A glutamate on SdhE, the bacterial FAD assembly factor, stands out at this binding site: it puts a negative charge directly after a methionine and a leucine, so the antibody Fv discussed here meets charged and greasy surface side by side. All the structures and outcomes that follow are model predictions, and none comes from an experiment.

Target sequence: MEHDLIVNHLTKLHWACRRGMLELDVLLGNFLKEAYPGLPVEEKKIFVELLECADTDLFAWLLGQEKPAEGKFAKITEAIRCHAQSRVQL

Starting Fv: VH: EVQLVESGGGLVQPGGSLRLSCAASGYTYSNDVMHWVRQAPGKGLEWIGGINTGSGRTIFSPKFKGRFTISADTSKNTAYLQMNSLRAEDTAVYYCARFDLLIDRDYWGQGTLVTVSS VL: DIQMTQSPSSLSASVGDRVTITCRASSSEVGYFVHWYQQKPGKAPKLLINSYNRLQSGVPSRFSGSRSGTDFTLTISSLQPEDFATYYCQQMLEPRTFGQGTKVEIK

Predicted complex (target, then binder):
Amino acid sequence: MEHDLIVNHLTKLHWACRRGMLELDVLLGNFLKEAYPGLPVEEKKIFVELLECADTDLFAWLLGQEKPAEGKFAKITEAIRCHAQSRVQL
Amino acid sequence: EVQLVESGGGLVQPGGSLRLSCAASGYTYSNDVMHWVRQAPGKGLEWIGGINTGSGRTIFSPKFKGRFTISADTSKNTAYLQMNSLRAEDTAVYYCARFDLLIDRDYWGQGTLVTVSS
Amino acid sequence: DIQMTQSPSSLSASVGDRVTITCRASSSEVGYFVHWYQQKPGKAPKLLINSYNRLQSGVPSRFSGSRSGTDFTLTISSLQPEDFATYYCQQMLEPRTFGQGTKVEIK
């Protein structure tokens, strides 16, 4: 069993949201701050797993035009995209 | 609607310093990614670096790390490029740019010319 | 760092010609995240193609992009007078890098 200490460890989550691409950095960091606290525990665990993916996969799913091949990431990636879109006026 | 305006370019001597500004407007939030790109006369485009304007985190091309710094003032929706120890090869038009990948659109300022004369 | 090797550095062409410009990425890590820009003298670059083949709104259909592995191609099927410009590819992984540019000149 993962202790799921990472799920509740905001400092470590904050560091995991820092990416080699600034656009991902902003997207994931804003989601962590503004939406992640309200997620069900199961979705929080999936978000933690998502952060283990490569930047190019995350870029494709969150900022590009691809959907994740694994179904478990479909809901969380859509939630992140929707959150980012709700921040944009116009 | 989104508008980027660079300012602060001019003539400077080798070894000197200059601070460029990139003021952004046309959106509600100041938390964004701003990029600096330059183009020497008759040459190609060169990425300098970028900043998350909310957190202040920066990433630089290795070529510029140590001489140039990028900062932001979120209350003014403005990013800055501080250039130190300028050399003749830093003579270029300096652009700021924003990539909005959710709407598949780039925004560029008009550019500001920096001339470093030896 | 990923290098984008763009060719040719310049070309001369006539109105109506088919023009092809190529960029090669030094690493497959770029995936399909290569953009194409058009730049006219004294102006900022203008995005033409996002993510190797996605044509931007307002860009004429004579522009197209393609990819084979790490080789990326911009094609202008029938060159028009307004297409004489310099074209750049750009890869999106940080540090971002541009190709050297291709100047398309009137013959």
């Amino acid at each position: 069993m993962e202790h799921d200490l990472i799920v509740n460890h905001l400092t470590k989550l904050h560091w995991a949201c820092r990416r080699g691409m600034l656009e991902l950095d902003v997207l994931l960091g804003n989601f962590l701050k503004e939406a992640y606290p309200g997620l069900p525990v199961e979705e929080k665990k999936i978000f933690v797993e998502l952060l283990e993916c490569a930047d190019t996969d995350l870029f494709a799913w969150l900022l590009g035009q691809e959907k994740p091949a694994e179904g478990k990431f479909a809901k969380i990636t859509e939630a992140i995209r929707c959150h980012a879109q709700s921040r944009v006026q116009l | 609607e989104v508008q980027l305006v660079e300012s602060g370019g001019g003539l400077v001597q080798p070894g000197g310093s200059l601070r460029l500004s990139c003021a952004a407007s046309g959106y509600t939030y100041s938390n964004d990614v701003m990029h600096w790109v330059r183009q020497a006369p008759g040459k190609g485009l060169e990425w300098i670096g970028g900043i998350n304007t909310g957190s202040g985190r920066t990433i630089f091309s290795p070529k510029f790390k140590g001489r140039f710094t990028i900062s932001a003032d979120t209350s003014k929706n403005t990013a800055y490029l501080q250039m130190n120890s300028l050399r003749a090869e830093d003579t270029a038009v300096y652009y700021c740019a924003r990539f909005d990948l959710l709407i598949d659109r780039d925004y560029w300022g008009q550019g500001t010319l920096v001339t470093v004369s030896s | 760092d990923i290098q984008m090797t763009q060719s040719p550095s310049s070309l001369s062409a006539s109105v109506g010609d088919r023009v092809t410009i190529t960029c090669r990425a030094s690493s497959s890590e770029v995936g399909y995240f290569v953009h194409w820009y058009q730049q006219k003298p004294g102006k900022a670059p203008k995005l033409l193609i996002n993510s190797y083949n996605r044509l931007q709104s307002g860009v004429p259909s004579r522009f197209s992009g393609s990819r084979s592995g790490t080789d990326f191609t911009l094609t202008i099927s029938s060159l028009q007078p307004e297409d004489f410009a310099t074209y750049y590819c750009q890869q999106m992984l940080e540090p971002r890098t541009f190709g050297q540019g291709t100047k398309v000149e009137i013959k």

Numbering runs sequentially along each chain. Antibody residues carry VH or VL, and unprefixed residues belong to SdhE. At the start, that glutamate, Glu23, has a salt bridge with VL Arg96 and a hydrogen bond with VH His35. VH Val33 and VH Ile59 cover Leu22, while VH Leu101 and VH Leu102 lie across Phe59, Leu63 and Ala84.

## Round 1: VL Tyr32 and VL Arg54

The model suggests that VL Tyr32→Val with VL Arg54→Leu leaves affinity lower than before. In CDR-L1, the tyrosine rests against Glu66, whereas valine finds no steady partner. In CDR-L2, leucine sits more snugly on Gln65 than arginine does. Losing the ring's reach may be the cost, but the two mutations cannot be separated. Neither is kept.

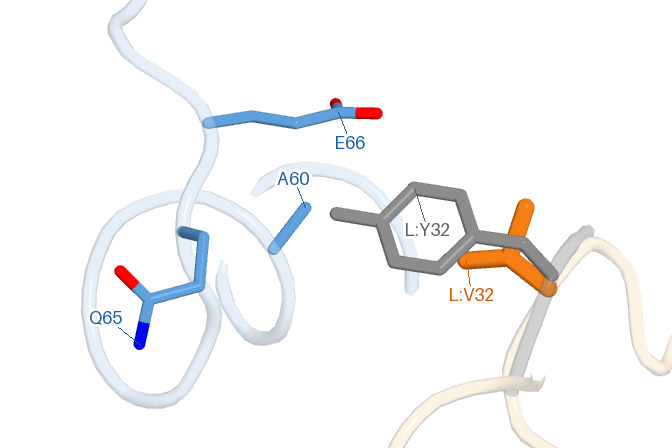
VL Tyr32→Val near Ala60, Gln65 and Glu66, with the old side chain gray, the new one orange and target residues blue. These views use one predicted model apiece and draw its polar contacts as dashes; the text counts only contacts that most of the models share.

## Round 2: VL Arg54

Here's what VL Arg54→Lys does to this binder: it keeps predicted affinity about the same. Both side chains only graze Gln65, so trading one long cation for another plausibly matters little here, although VL Leu93 slips off Met21. The starting design remains the running best.

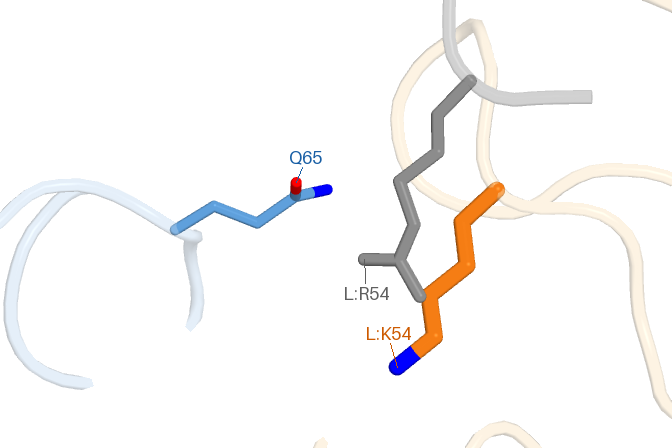
VL Arg54→Lys beside Gln65.

## Round 3: VH Ile59

Given VH Ile59→Phe, the model expects essentially unaltered binding. The larger CDR-H2 side chain keeps Leu22 and extends to Gly20 and Asp25. Among other shifts, however, VH Leu101 leaves Leu63 and VH Leu102 leaves Ala84. Gains and losses may cancel, and isoleucine stays.

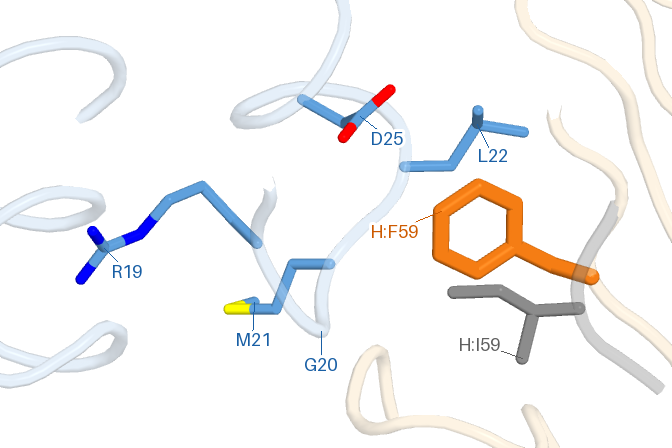
VH Ile59→Phe near Gly20, Leu22 and Asp25.

## Round 4: VH Tyr29

The VH Tyr29→His variant is predicted to perform on par with the running best. Either ring in CDR-H1 leans against Arg87, suggesting that the smaller one supplies enough flat surface for this contact. Tyrosine is retained.

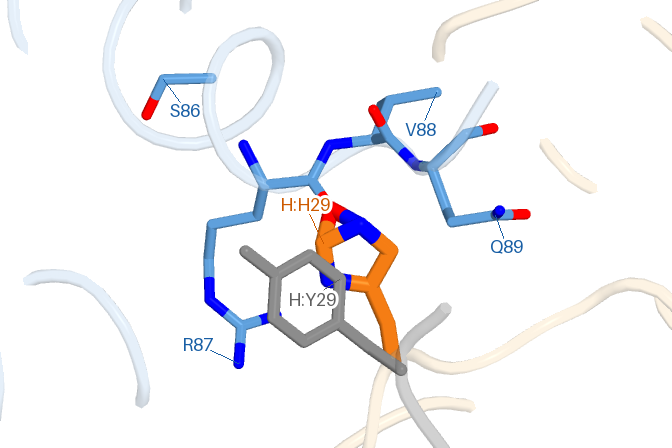
VH Tyr29→His alongside Ser86, Arg87, Val88 and Gln89.

## Round 5: VH Thr28 and VH Ile51

Introducing VH Thr28→Ile and VH Ile51→Thr is expected to leave binding intact. Both positions are marginal: the first gives up a faint touch on Gln89, and the second skims Leu22 before and after. VH Arg57 trades its hydrogen bond to the Arg19 backbone for contact with Leu22. The pair is not carried forward.

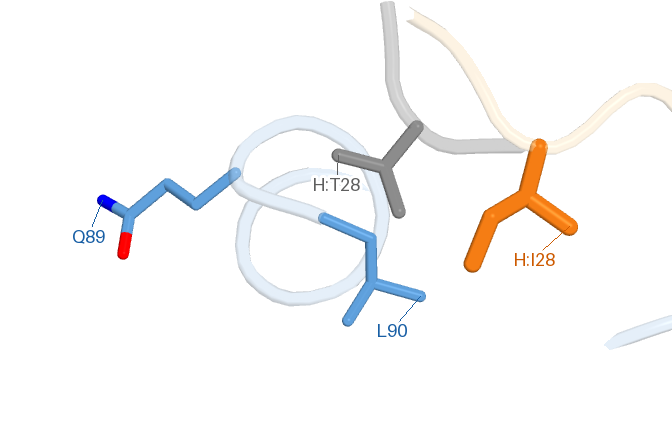
VH Thr28→Ile near Gln89 and Leu90.

## Round 6: VH Leu101

The calculations indicate that VH Leu101→Ile is neutral toward complex formation. This CDR-H3 leucine touches Phe59 and Leu63, while isoleucine, branching nearer the backbone, holds only Leu63. VL Leu93 also replaces VL Met92 against Phe59. The patch seems to tolerate some reshuffling of hydrophobic groups, and leucine stays.

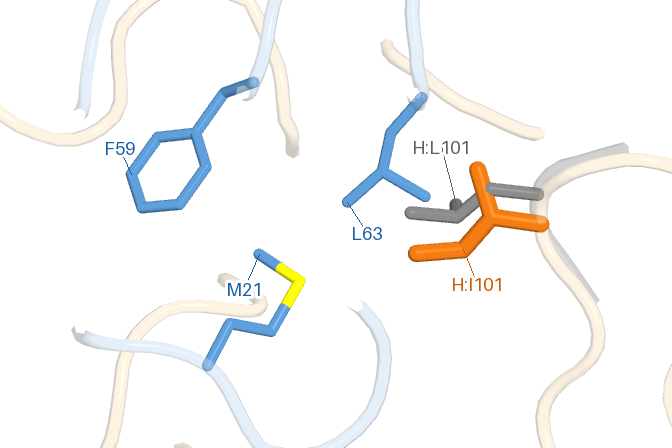
VH Leu101→Ile with Met21, Phe59 and Leu63.

## Round 7: VL Glu94

The model suggests that VL Glu94→Lys leaves affinity higher than before. The CDR-L3 glutamate lies along Gly20, Met21 and Leu22 and hydrogen-bonds to the Leu22 backbone, but it also brings a negative charge close to Glu23. Lysine makes no steady target contact, while VH Leu101 now reaches Glu23 and VH Asn31 settles against Asn30.

The likely explanation is that removing repulsion between two carboxylates is worth more than the contacts surrendered. A residue can look well engaged and still be a liability. This variant becomes the running best.

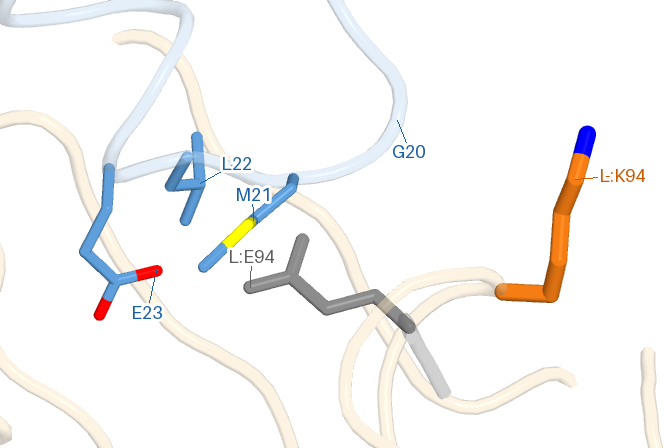
VL Glu94→Lys beside Gly20, Met21, Leu22 and Glu23.

## Round 8: VH Asn31 and VL Leu93

Here's what VH Asn31→Gln plus VL Leu93→Val does: it lowers predicted affinity. Glutamine only brushes Asn30, where asparagine fits closely. The shorter valine keeps Thr56 but loses Met21 and Phe59, and VL Tyr32 loses a hydrogen bond to Glu66. Looser packing at either site could be responsible, and both mutations are dropped.

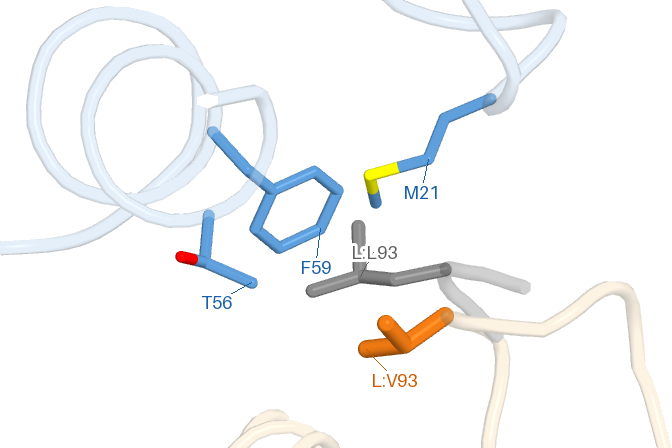
VL Leu93→Val with Met21, Thr56 and Phe59.

## Round 9: VH Leu102

Given VH Leu102→Phe, the model expects diminished binding. The ring keeps Leu63 and Ala84 and adds Leu27 and Gln85, yet VH Leu101 comes away from Glu23 and VL Arg54 from Gln65. Extra bulk in CDR-H3 may nudge the rest of the interface out of place. Leucine is retained.

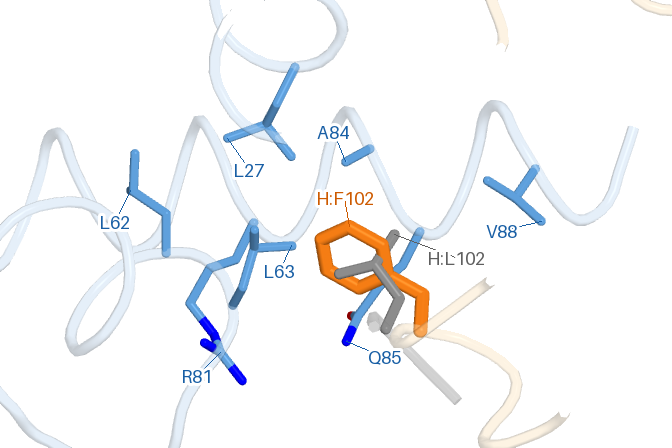
VH Leu102→Phe among Leu27, Leu63, Ala84 and Gln85.

## Round 10: VH Ser30

Against SdhE, the VH Ser30→Arg variant is modelled as level with the running best. Serine hardly reaches Arg87, whereas arginine lies against it and hydrogen-bonds to its backbone. That also brings two positive charges together, which may offset the benefit, and VH Asn31 loses its fit against Asn30. Serine stays.

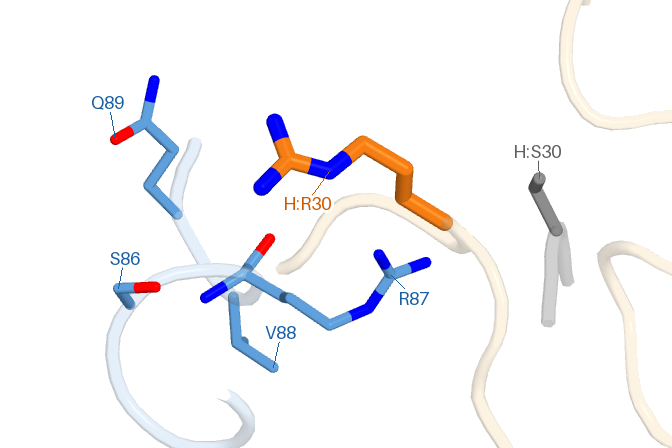
VH Ser30→Arg near Ser86, Arg87, Val88 and Gln89.

## Round 11: VH Gly50

Introducing VH Gly50→Ser is predicted to lower binding. Either residue at this CDR-H2 position makes only glancing contact with Leu22, so the local contacts do not explain the result. Farther away the changes are mixed, with VH Arg57 gaining Leu22, for example, and VL Phe33 losing Thr56. The running best is unchanged.

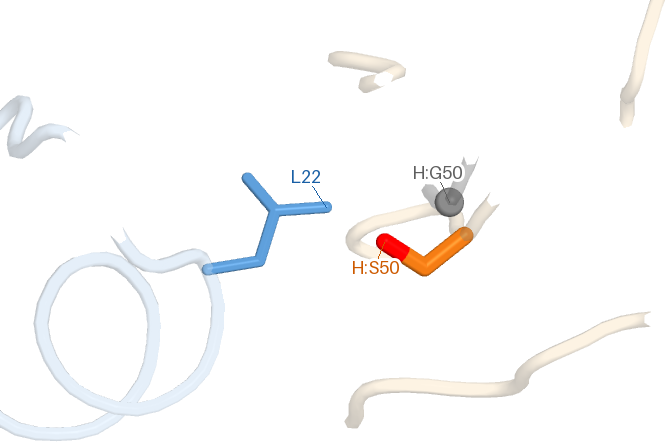
VH Gly50→Ser next to Leu22.

## Round 12: VH Leu102 and VL Phe33

The calculations indicate that VH Leu102→Phe with VL Phe33→His disfavors complex formation. The new VH ring gains Leu27 and Gln85 but loses Leu63. In CDR-L1, histidine preserves the contacts with Thr56, Phe59 and Ala60 and adds hydrogen bonding to Thr56. Because the VH mutation already fares worse alone, histidine cannot be singled out for blame. Neither is kept.

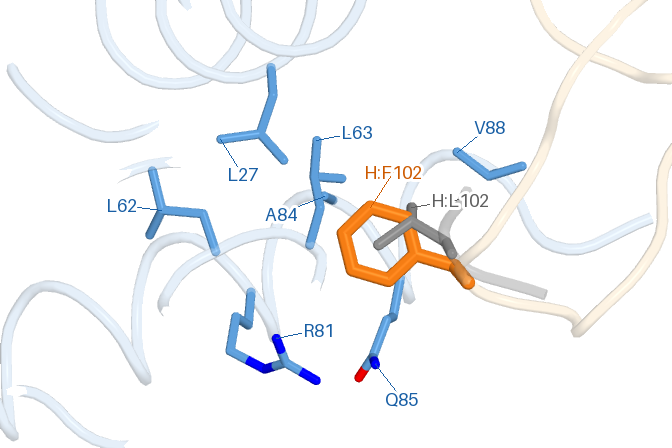
VH Leu102→Phe with Leu27, Leu63, Ala84 and Gln85.

## Round 13: VH Gly50 and VL Phe33

The model suggests that VH Gly50→Ser together with VL Phe33→Leu leaves affinity higher than before. Serine, like glycine, just skims Leu22. Leucine keeps Thr56, Phe59 and Ala60 and adds Met21. Nearby, VL His35 meets Phe59 and the framework residue VL Asn50 hydrogen-bonds to the Leu63 backbone, while VH gives up contacts at Asp25, Val26 and Asn30.

Only the leucine distinguishes this variant from round 11, so it accounts for the gain, at least with serine present. A smaller, more flexible hydrophobe may let VL seat more closely around Phe59. Both mutations join VL Lys94 in the running best.

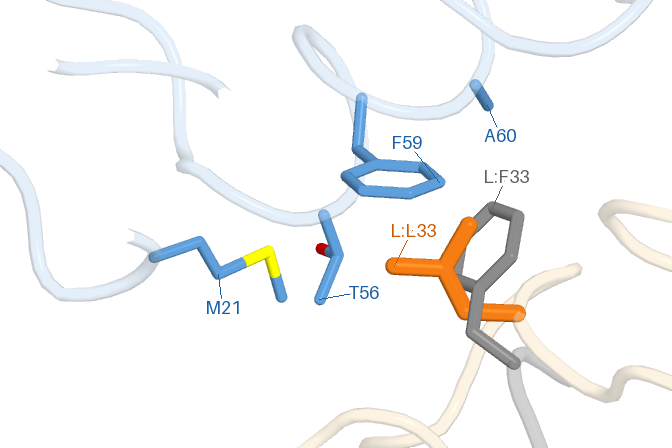
VL Phe33→Leu among Met21, Thr56, Phe59 and Ala60.

## Round 14: VL Tyr32 and VL Asn50

Here's what VL Tyr32→Asn with VL Asn50→Tyr does: it sharply lowers predicted affinity. The new asparagine hydrogen-bonds to Glu66 but lacks the ring's coverage of Ala60 and Glu66. The new tyrosine forfeits the Leu63 backbone bond and merely grazes Gly64 and Gln65. VL His35 also loses Phe59, and VL Tyr52 its bond to Glu66. Either mutation could be unseating VL, and both are discarded.

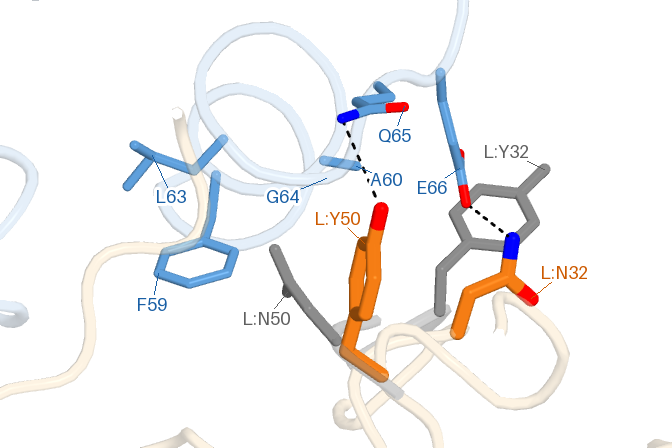
VL Asn50→Tyr and VL Tyr32→Asn near Ala60, Leu63, Gly64, Gln65 and Glu66.

## Round 15: VL Leu33 and VL Met92

Given VL Leu33→Phe and VL Met92→Phe, the model expects greatly diminished binding. The restored CDR-L1 ring loses Met21 and Ala60, while the CDR-L3 ring presses on Met21 and Phe59, where methionine scarcely engages. VL His35 leaves Phe59, and the hydrogen bonds from VL Asn50 and VL Tyr52 disappear. Crowding around Phe59 is a reasonable inference, and the pair is dropped.

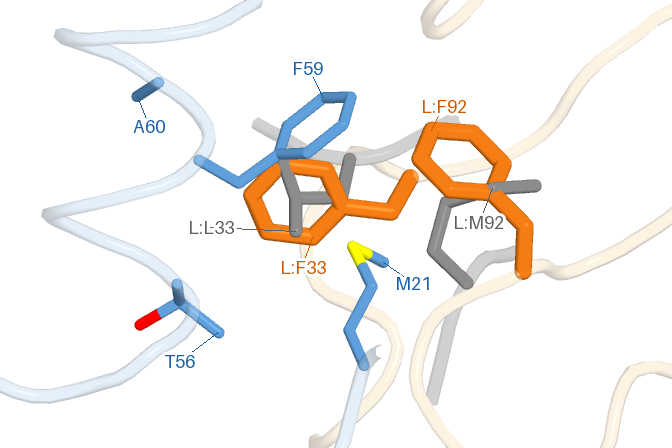
VL Leu33→Phe and VL Met92→Phe with Met21, Thr56, Phe59 and Ala60.

## Round 16: VL Glu29 and VL Ser51

The variant with VL Glu29→Gln and VL Ser51→His is predicted to perform far worse than the running best. The first position stays at the fringe of Thr56. Histidine moves onto Phe59 and Ala60, where serine takes little room, and VL Leu33 loses Ala60, VL His35 loses Phe59 and VH Leu101 loses Leu63. The ring may displace useful neighbors, though it is not tested alone. Neither mutation is kept.

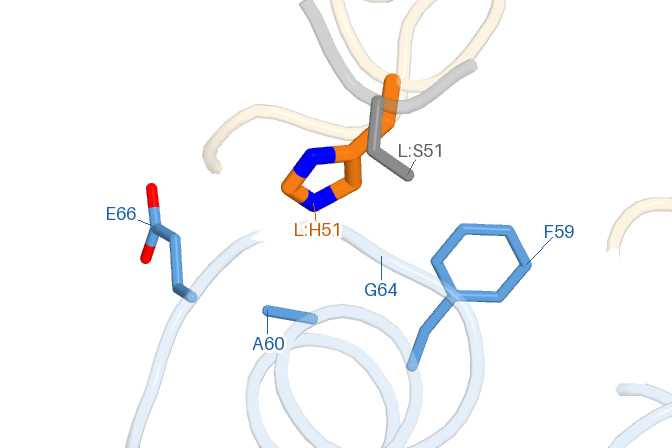
VL Ser51→His near Phe59, Ala60, Gly64 and Glu66.

## Round 17: VL Arg54

Introducing VL Arg54→Phe is expected to lower binding substantially. In the running best, this arginine lies along Gly64 and Gln65 and hydrogen-bonds to the backbone of Leu63 and Gly64. Phenylalanine keeps the surface contact but has no donor for those carbonyls, the probable cause of the drop. The tolerated lysine of round 2 is still a donor, and belongs to a design where this position is hardly engaged. Arginine stays.

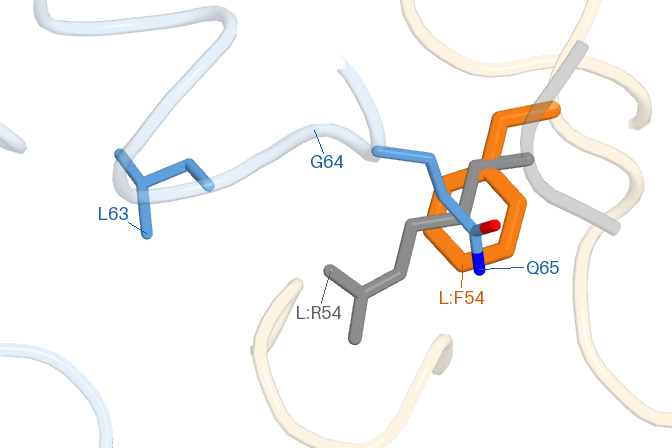
VL Arg54→Phe beside Leu63, Gly64 and Gln65.

## Round 18: VH Leu101 and VL Asn53

The calculations indicate that VH Leu101→Glu with VL Asn53→Asp strongly disfavors complex formation. Beforehand, the leucine covers Phe59 and Leu63, and the asparagine lightly touches Gln65 and Glu66. The variant cannot be placed reliably, so its contacts are unknown. Burying a carboxylate on a hydrophobic patch and adding another near Glu66 could each be costly. Both are rejected.

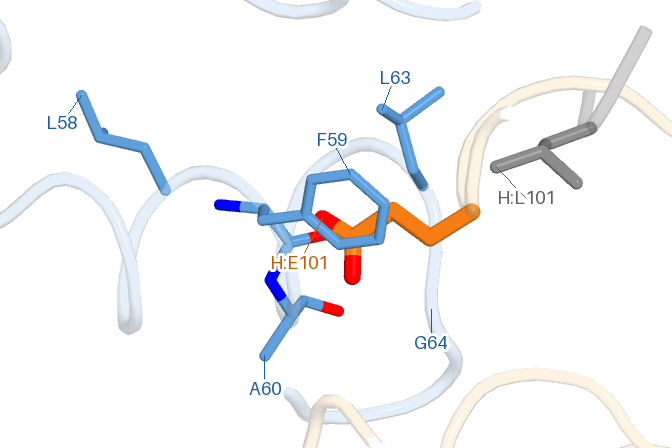
VH Leu101→Glu, laid onto the earlier design's pose, near Phe59, Ala60 and Leu63.

## What SdhE wants from a binder

The overall best is the round 13 design, carrying VH Gly50→Ser, VL Phe33→Leu and VL Glu94→Lys. Its predicted binding is far better than the starting Fv's, with moderate confidence in the modelled interface.

Final Fv: VH: EVQLVESGGGLVQPGGSLRLSCAASGYTYSNDVMHWVRQAPGKGLEWIGSINTGSGRTIFSPKFKGRFTISADTSKNTAYLQMNSLRAEDTAVYYCARFDLLIDRDYWGQGTLVTVSS VL: DIQMTQSPSSLSASVGDRVTITCRASSSEVGYLVHWYQQKPGKAPKLLINSYNRLQSGVPSRFSGSRSGTDFTLTISSLQPEDFATYYCQQMLKPRTFGQGTKVEIK

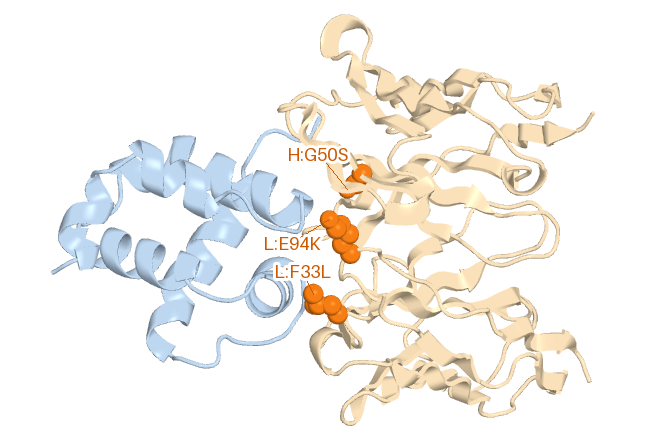
The whole final complex, with SdhE pale blue, the Fv pale orange and side chains that differ from the start as orange spheres.

Around Glu23 and Asp25, the predictions favor a design offering positive charges and hydrogen-bond donors. VL Arg96 and VH His35 hold Glu23, and VH Arg57 pairs with Asp25, although these positions are never varied. Beside them, VH Val33 and VH Ile59 give Leu22 hydrophobic cover.

Across Met21, Phe59, Ala60, Leu63 and Ala84, the preference is for medium-sized aliphatic side chains: VL Leu33, VH Leu101 and VH Leu102. The stretch from Leu63 to Glu66 appears to need polar partners, with VL Asn50 and VL Arg54 bonding to backbone and VL Tyr52 to Glu66, while VL Tyr32 adds an aromatic surface.

The predictions argue against acidic residues near Glu23, an aromatic ring in place of VH Leu102, and loss of the donor at VL Arg54. On the weaker evidence of paired mutations, they also discourage shrinking VL Tyr32, crowding Phe59 with rings and putting charge on the hydrophobic patch. An added contact is best judged together with whatever it displaces.